The starting design is a 66-residue minibinder that lays two helices against a thioredoxin domain-containing protein from Phyllobacteriaceae.

Target: MLLNIWATWCVPCREEMPALDRLQAKLGGPGFEVVPLSIDRDGLPKVKGFYDELGLEAMGIYLDDTGKAAYRLGAVGIPTTLLINPDGLETGRLVGPAEWDSSELVDLIQQQLEKAPGKAS

Starting design: MTKEQKEFLIKFLEEFKKNMIALIEDLEKEKKKMGEEEFREFAEKSLSEAFDGYVFLLKVILEEMQ

The two are predicted to dock like this:
Amino acid sequence: MLLNIWATWCVPCREEMPALDRLQAKLGGPGFEVVPLSIDRDGLPKVKGFYDELGLEAMGIYLDDTGKAAYRLGAVGIPTTLLINPDGLETGRLVGPAEWDSSELVDLIQQQLEKAPGKAS
Amino acid sequence: MTKEQKEFLIKFLEEFKKNMIALIEDLEKEKKKMGEEEFREFAEKSLSEAFDGYVFLLKVILEEMQ
């Protein structure tokens, strides 16, 4: 899982959202999901309007209108993005925006998706 | 307040500053799309929403720090 903490009023958050959507379109499936967790207080109407405006189609809408997840995950600011492996462990984080569909970040994420070898008996 | 909590808040304020600078750059792009009075209203609304968002986050942080 790639967990992204963002808000519609945060410009760097908005600027990276198309790249996150492209990443979801490219790698999304049973073993991987981009989870853009909005901390917007007015939640769904504001976030949905933003998705429609930018044509975001691959990612779902995820909401935490309490804002507590950001602090509890140690996010000093937004956007903050956490890479969480299949065992539920954080294996990386980035503060600030990134080109999430870049070859460098795609390769890093794919390495995490391949970390669990097939069953051996 | 612990030393670690103070450092967290300082970093939060630095991220807040970066986001406000990014908002100024975004407003420069939007200015070209509207008249002077329309832009003034848009800028005031945009600044208020961003500032209120960061104040909300600060309140949550302080409540969680206890």
């Amino acid at each position: 899982m790639l967990l992204n903490i963002w808000a519609t009023w945060c410009v760097p958050c908005r600027e990276e959202m198309p790249a996150l959507d492209r990443l979801q379109a490219k790698l999304g499936g049973p073993g991987f999901e981009v989870v853009p967790l909005s901390i917007d207080r007015d939640g769904l109407p504001k976030v949905k309007g933003f998705y429609d405006e930018l044509g975001l189609e691959a990612m779902g809408i995820y909401l935490d209108d309490t804002g507590k997840a950001a602090y509890r995950l140690g996010a000093v600011g937004i956007p903050t993005t956490l890479l969480i492996n299949p065992d539920g462990l954080e294996t990386g984080r980035l503060v600030g925006p990134a080109e999430w569909d870049s070859s460098e970040l795609v390769d890093l994420i794919q390495q995490q998706l391949e970390k669990a070898p097939g069953k051996a008996s | 307040m612990t030393k670690e909590q103070k450092e967290f808040l300082i970093k939060f304020l630095e991220e807040f500053k970066k986001n406000m600078i990014a908002l100024i750059e975004d407003l420069e792009k939007e200015k070209k799309k509207m008249g002077e009075e329309e832009f003034r209203e848009f800028a005031e609304k945009s600044l208020s929403e961003a500032f209120d968002g960061y104040v909300f986050l600060l309140k949550v942080i302080l409540e969680e720090m206890q």

Helix 1 runs past the target's V11, P12 and R14 and along its loop from G74 to I78. Helix 2 covers the target's W9, I39 and R41 and continues to K68, Y71 and R72. All structures and outcomes here are computed, and none has been tested in the laboratory. Each variant makes replacements in the reference, the best binder so far, which at first is the starting design.

The binder's Y54, in helix 2, rests against the target's W9. What does Y54D do?

Result: It is predicted to weaken binding greatly, and the binder has no reliable placement on the target. A small, charged aspartate is probably a poor substitute for a ring beside the broad face of tryptophan.

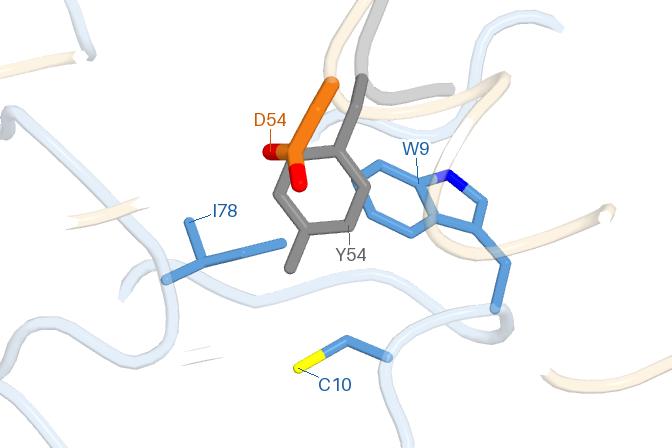
Y54D near the target's W9, C10 and I78, with the old side chain in gray, the new one in orange and target residues in blue. These views use one predicted model apiece and draw its polar contacts as dashes; the text follows the consensus of the predictions, so the two can differ.

In helix 2, G53 grazes the target's W9 and V60 lies against the target's K68. How does G53N+V60D fare?

Result: This variant is a far poorer predicted binder, with no trustworthy pose. Asparagine may crowd a close approach, or aspartate may spoil the nonpolar contact with the lysine's carbon chain; the two effects cannot be separated.

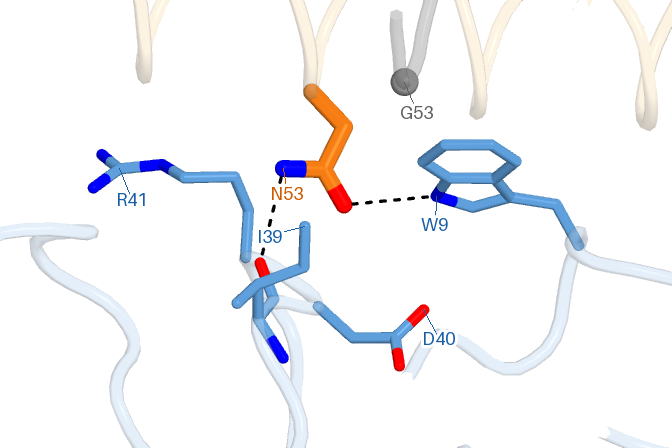
G53N with the target's W9, I39, D40 and R41.

Near the end of helix 2, M65 leans on the target's Y71. What follows from M65A?

Result: The replacement is expected to reduce affinity. Alanine hardly reaches Y71, and the binder's neighboring E64 loses its salt bridge to the target's R72. Methionine's long nonpolar side chain likely steadies this end of the helix.

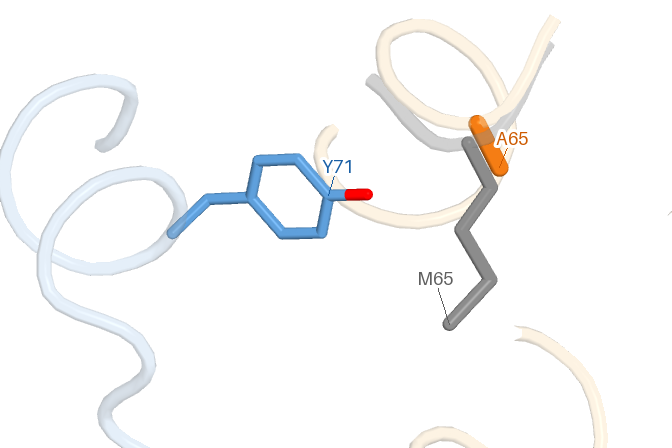
M65A beside the target's Y71.

F8 in helix 1 nestles against the target's Y71, G74, A75 and V76, while F56 in helix 2 covers the target's R41, T66 and G67. How does F8Y+F56Q compare with the reference?

Result: It underperforms in silico. Y8 keeps most of the old contacts and gains a hydrogen bond to the backbone of the target's A75, but leaves G74. Q56 only brushes R41. Losing the ring at 56 is a plausible cause, although neither replacement is tried alone.

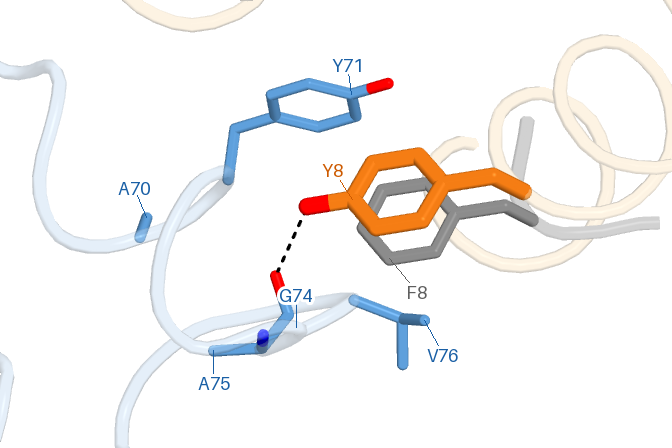
F8Y among the target's A70, Y71, G74, A75 and V76.

K29 in helix 1 has no lasting contact with the target. E64 in helix 2 lies against the target's K68 and Y71 and forms a salt bridge with R72. What is the effect of K29R+E64D?

Result: Binding is predicted to weaken sharply. R29 gains a salt bridge to the target's E15, and D64 touches and hydrogen-bonds to Y71. However, the contacts with K68 and R72 disappear, and the binder's M65 comes away from Y71. Aspartate may be too short to do glutamate's work, though this pair cannot establish that.

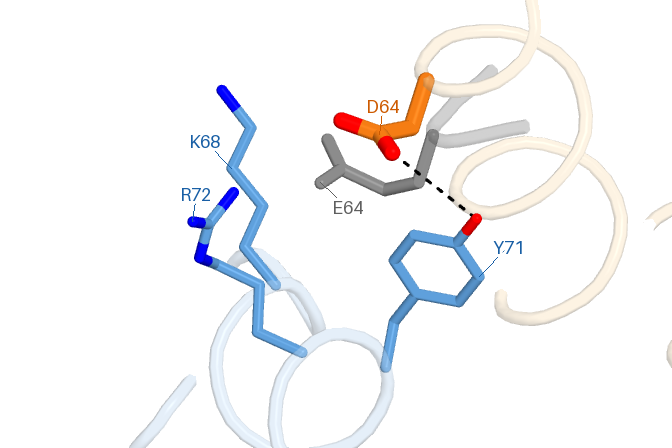
E64D with the target's K68, Y71 and R72.

E49, in helix 2, only skims the target's W9 and K46. What happens with E49V?

Result: The variant is a poorer predicted binder, even though valine now sits against W9. Removing a negative charge near the target's K46 may cost more than the new contact returns, and valine is also less comfortable in a helix.

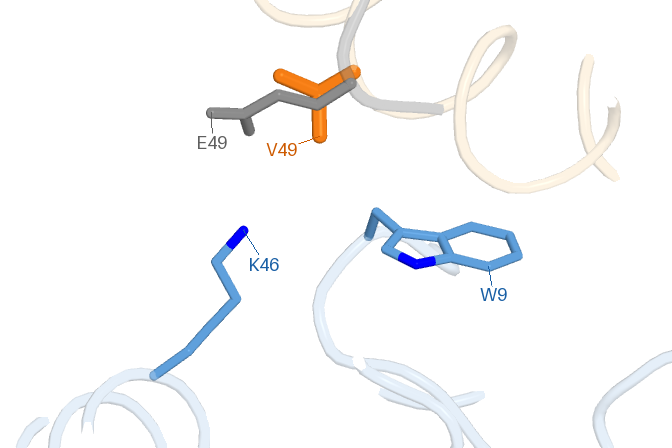
E49V near the target's W9 and K46.

The ring of the binder's F8 spans the target's Y71 and G74 through V76. How does F8I fare?

Result: Affinity is expected to fall. Isoleucine retains only V76, and contacts shift elsewhere: the binder's V60 and I61 gain the target's G67 and V76, respectively, while the binder's E15 loses V76 and its L57 loses W9 and I39. A branched side chain seems unable to fill the ring's space, so the binder settles differently.

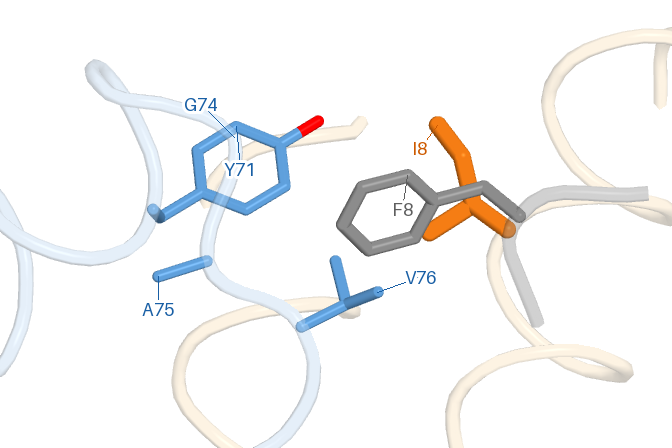
F8I with the target's Y71, G74, A75 and V76.

N19 in helix 1 touches the target's P12 and hydrogen-bonds to the backbone of the target's I78. What does N19Q change?

Result: It is predicted to weaken binding. Glutamine keeps both interactions, so the contacts do not explain the loss. Its extra methylene may make the same hydrogen bond harder to hold in place.

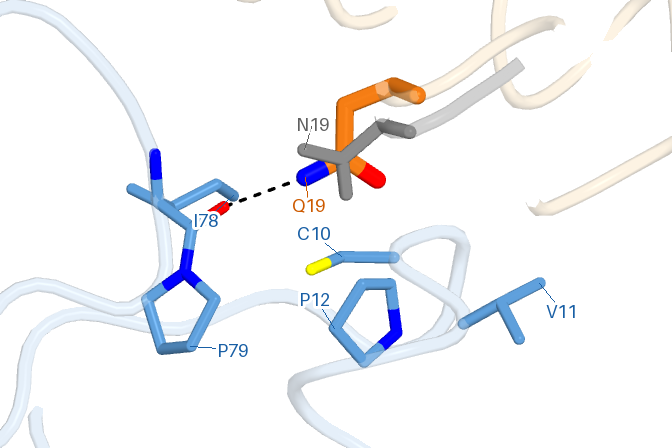
N19Q with the target's C10, V11, P12, I78 and P79.

The binder's N19 meets the target's P12 and I78, and its G53 lies just at the edge of the target's W9. What comes of N19S+G53R?

Result: The pair underperforms badly in silico, and no dependable pose emerges. Serine may be too short to reach the I78 backbone, while arginine adds bulk and positive charge near the target's R41 and K46. Either could be responsible.

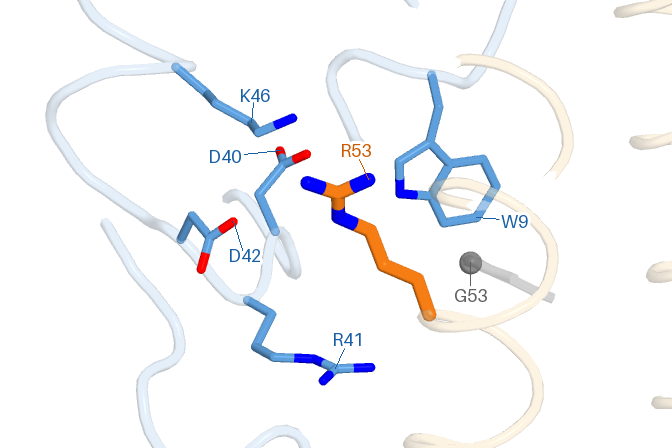
G53R near the target's W9, D40, R41, D42 and K46.

F12, within helix 1, makes only glancing contact with the target's V76. How does F12P compare?

Result: It is a much poorer predicted binder, and its position on the target is uncertain. Proline lacks the backbone hydrogen that a helix needs and probably distorts the stretch carrying the binder's F8, K11 and E15.

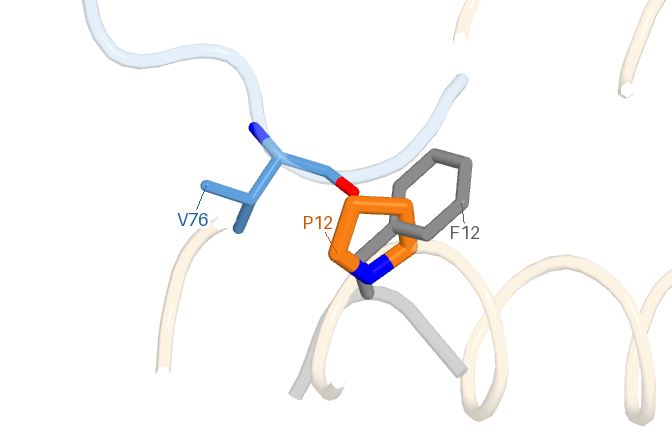
F12P near the target's V76.

The binder's E64 reaches past the target's K68 and Y71 to pair with R72. What does E64D do on its own?

Result: The replacement is expected to reduce affinity greatly, and no convincing pose is found. The charge is unchanged, which suggests that reach matters, though aspartate's weaker preference for helices could contribute. This replacement alone could account for the outcome of K29R+E64D.

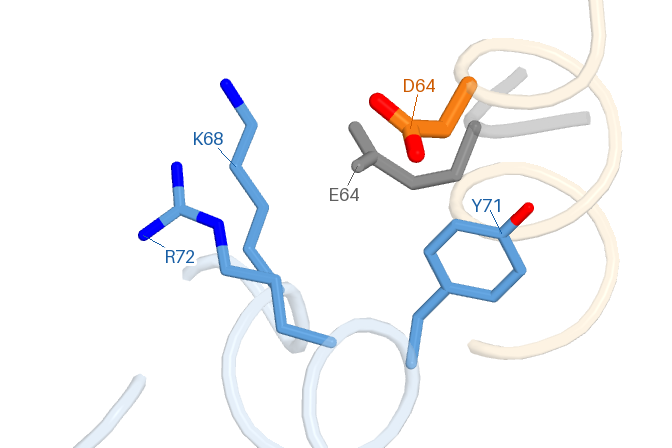
E64D alone, with the target's K68, Y71 and R72.

A22 in helix 1 sits against the target's V11 and P12, and E64 in helix 2 contacts the target's K68, Y71 and R72. How does A22R+E64W fare?

Result: Binding is predicted to weaken severely, with no reliable arrangement of the two chains. Arginine may not fit the small nonpolar site at 22, and tryptophan cannot form a salt bridge with R72. Their shares of the loss are unknown.

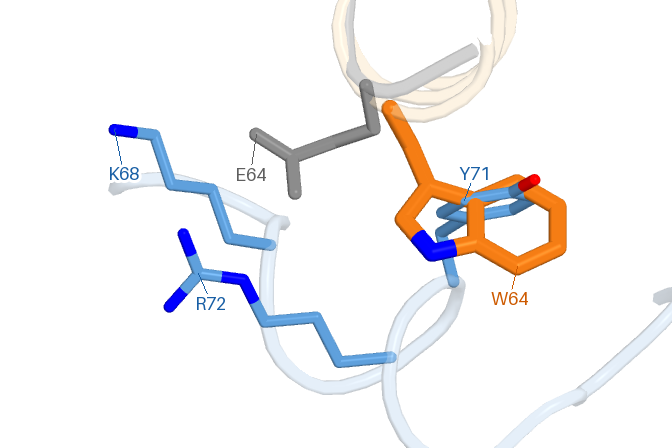
E64W with the target's K68, Y71 and R72, the variant superimposed on the reference's pose.

The binder's E64 adjoins both an aromatic residue, the target's Y71, and two basic ones, the target's K68 and R72. What is the effect of E64Y?

Result: This variant falls far below the reference in silico and has no credible pose. Tyrosine has length but no negative charge, whereas aspartate has the charge but less length. The site appears to need both.

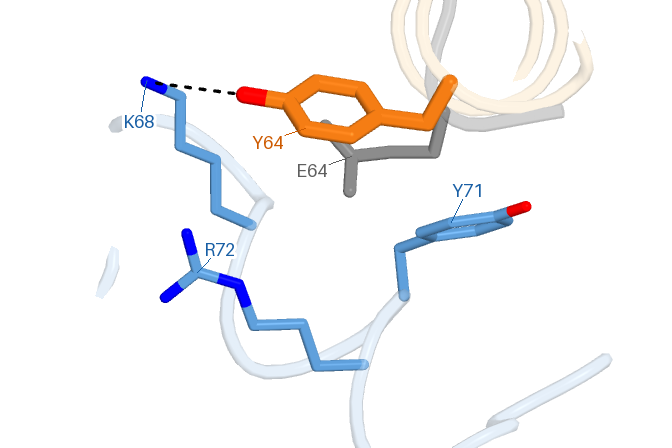
E64Y with the target's K68, Y71 and R72.

D26 in helix 1 touches the target's V11 and forms a salt bridge with the target's R14. What happens with D26Y?

Result: It is predicted to strengthen binding, and this variant becomes the reference. The salt bridge is gone, while Y26 keeps the contact with V11. A ring may cover that nonpolar side chain better than aspartate does, and a salt bridge at the edge of an interface often contributes little.

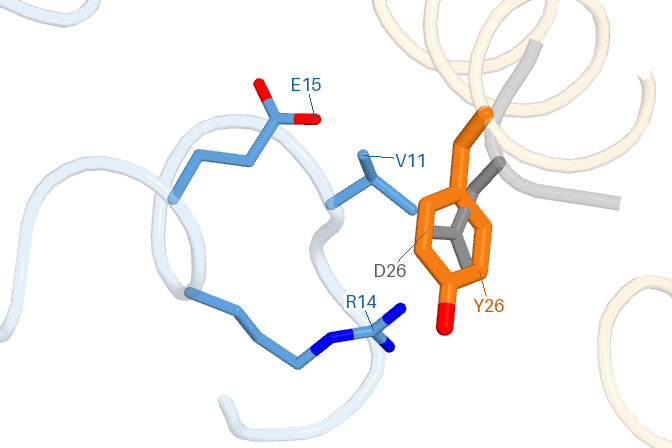
D26Y with the target's V11, R14 and E15.

In helix 2, G53 lightly touches the target's W9, and L57 fits against the target's W9 and I39. How does G53W+L57M compare with the reference, which now carries Y26?

Result: Affinity is expected to drop steeply, and the binder cannot be placed reliably. Every variant that enlarges G53 has fared this way, suggesting little room there. Each also carries a second replacement, however, so the loss of leucine's shape could matter here.

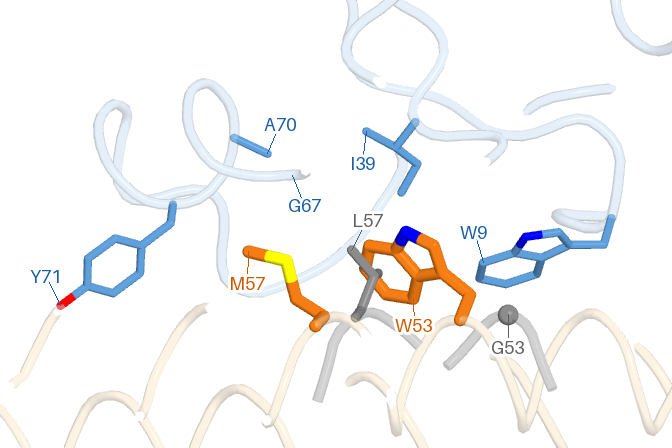
G53W and L57M with the target's W9, I39, G67, A70 and Y71.

F16 in helix 1 makes no consistent contact with the target, and Y54 in helix 2 lies against the target's W9. What does F16W+Y54H do?

Result: It outperforms the reference in silico and takes its place. H54 still rests on W9, and W16 still has no steady contact with the target, so the contacts leave the gain unexplained. Histidine preserves a flat ring, unlike aspartate, and tryptophan might improve the binder's internal packing, but neither can be credited alone.

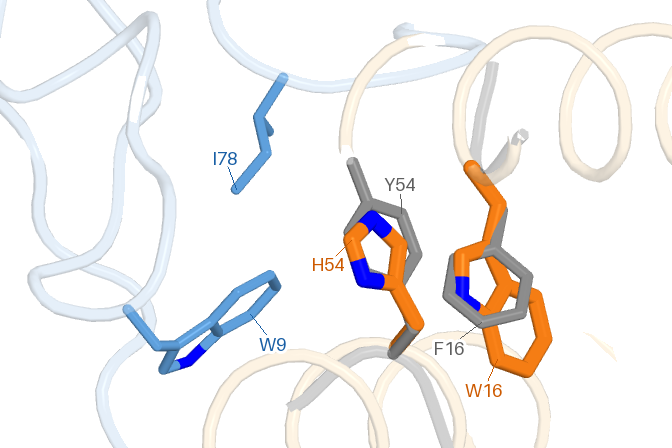
F16W and Y54H with the target's W9 and I78.

The best design overall is therefore F16W+D26Y+Y54H, a far better predicted binder than the starting design, with a confidently modelled interface. In it, the binder's E49 also forms a salt bridge with the target's K46, and the binder's E15 extends to the target's V95.

Final design: MTKEQKEFLIKFLEEWKKNMIALIEYLEKEKKKMGEEEFREFAEKSLSEAFDGHVFLLKVILEEMQ

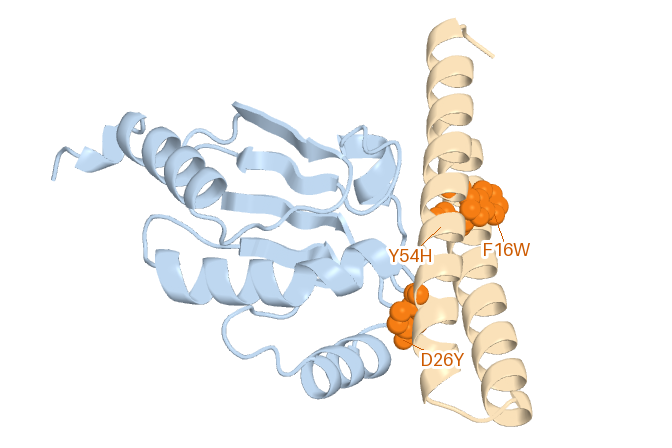
The whole final complex, with the target in pale blue, the binder in pale orange and the side chains that differ from the start as orange spheres.

For this target, the predictions favor flat rings on nonpolar patches, supported by polar side chains of the right length. On the binder's helix 1, that means phenylalanine at 8 against the target's Y71 and G74 to V76, asparagine at 19 for the backbone of the target's I78, and tyrosine at 26 over the target's V11. On helix 2, they favor a ring at 54 against the target's W9, glutamate at 49 near the target's K46, and glutamate at 64 with methionine at 65 for the target's Y71 and R72. Less certainly, because the evidence comes from paired replacements, they favor tryptophan at 16, small residues at 22 and 53, and keeping F56, L57 and V60.

The predictions argue against proline within helix 1, aspartate at 54, trimming the side chains at 8 or 65, lengthening the one at 19, and shortening or neutralizing the glutamate at 64. A new hydrogen bond or salt bridge is no assurance of better predicted binding when established contacts are lost along with it.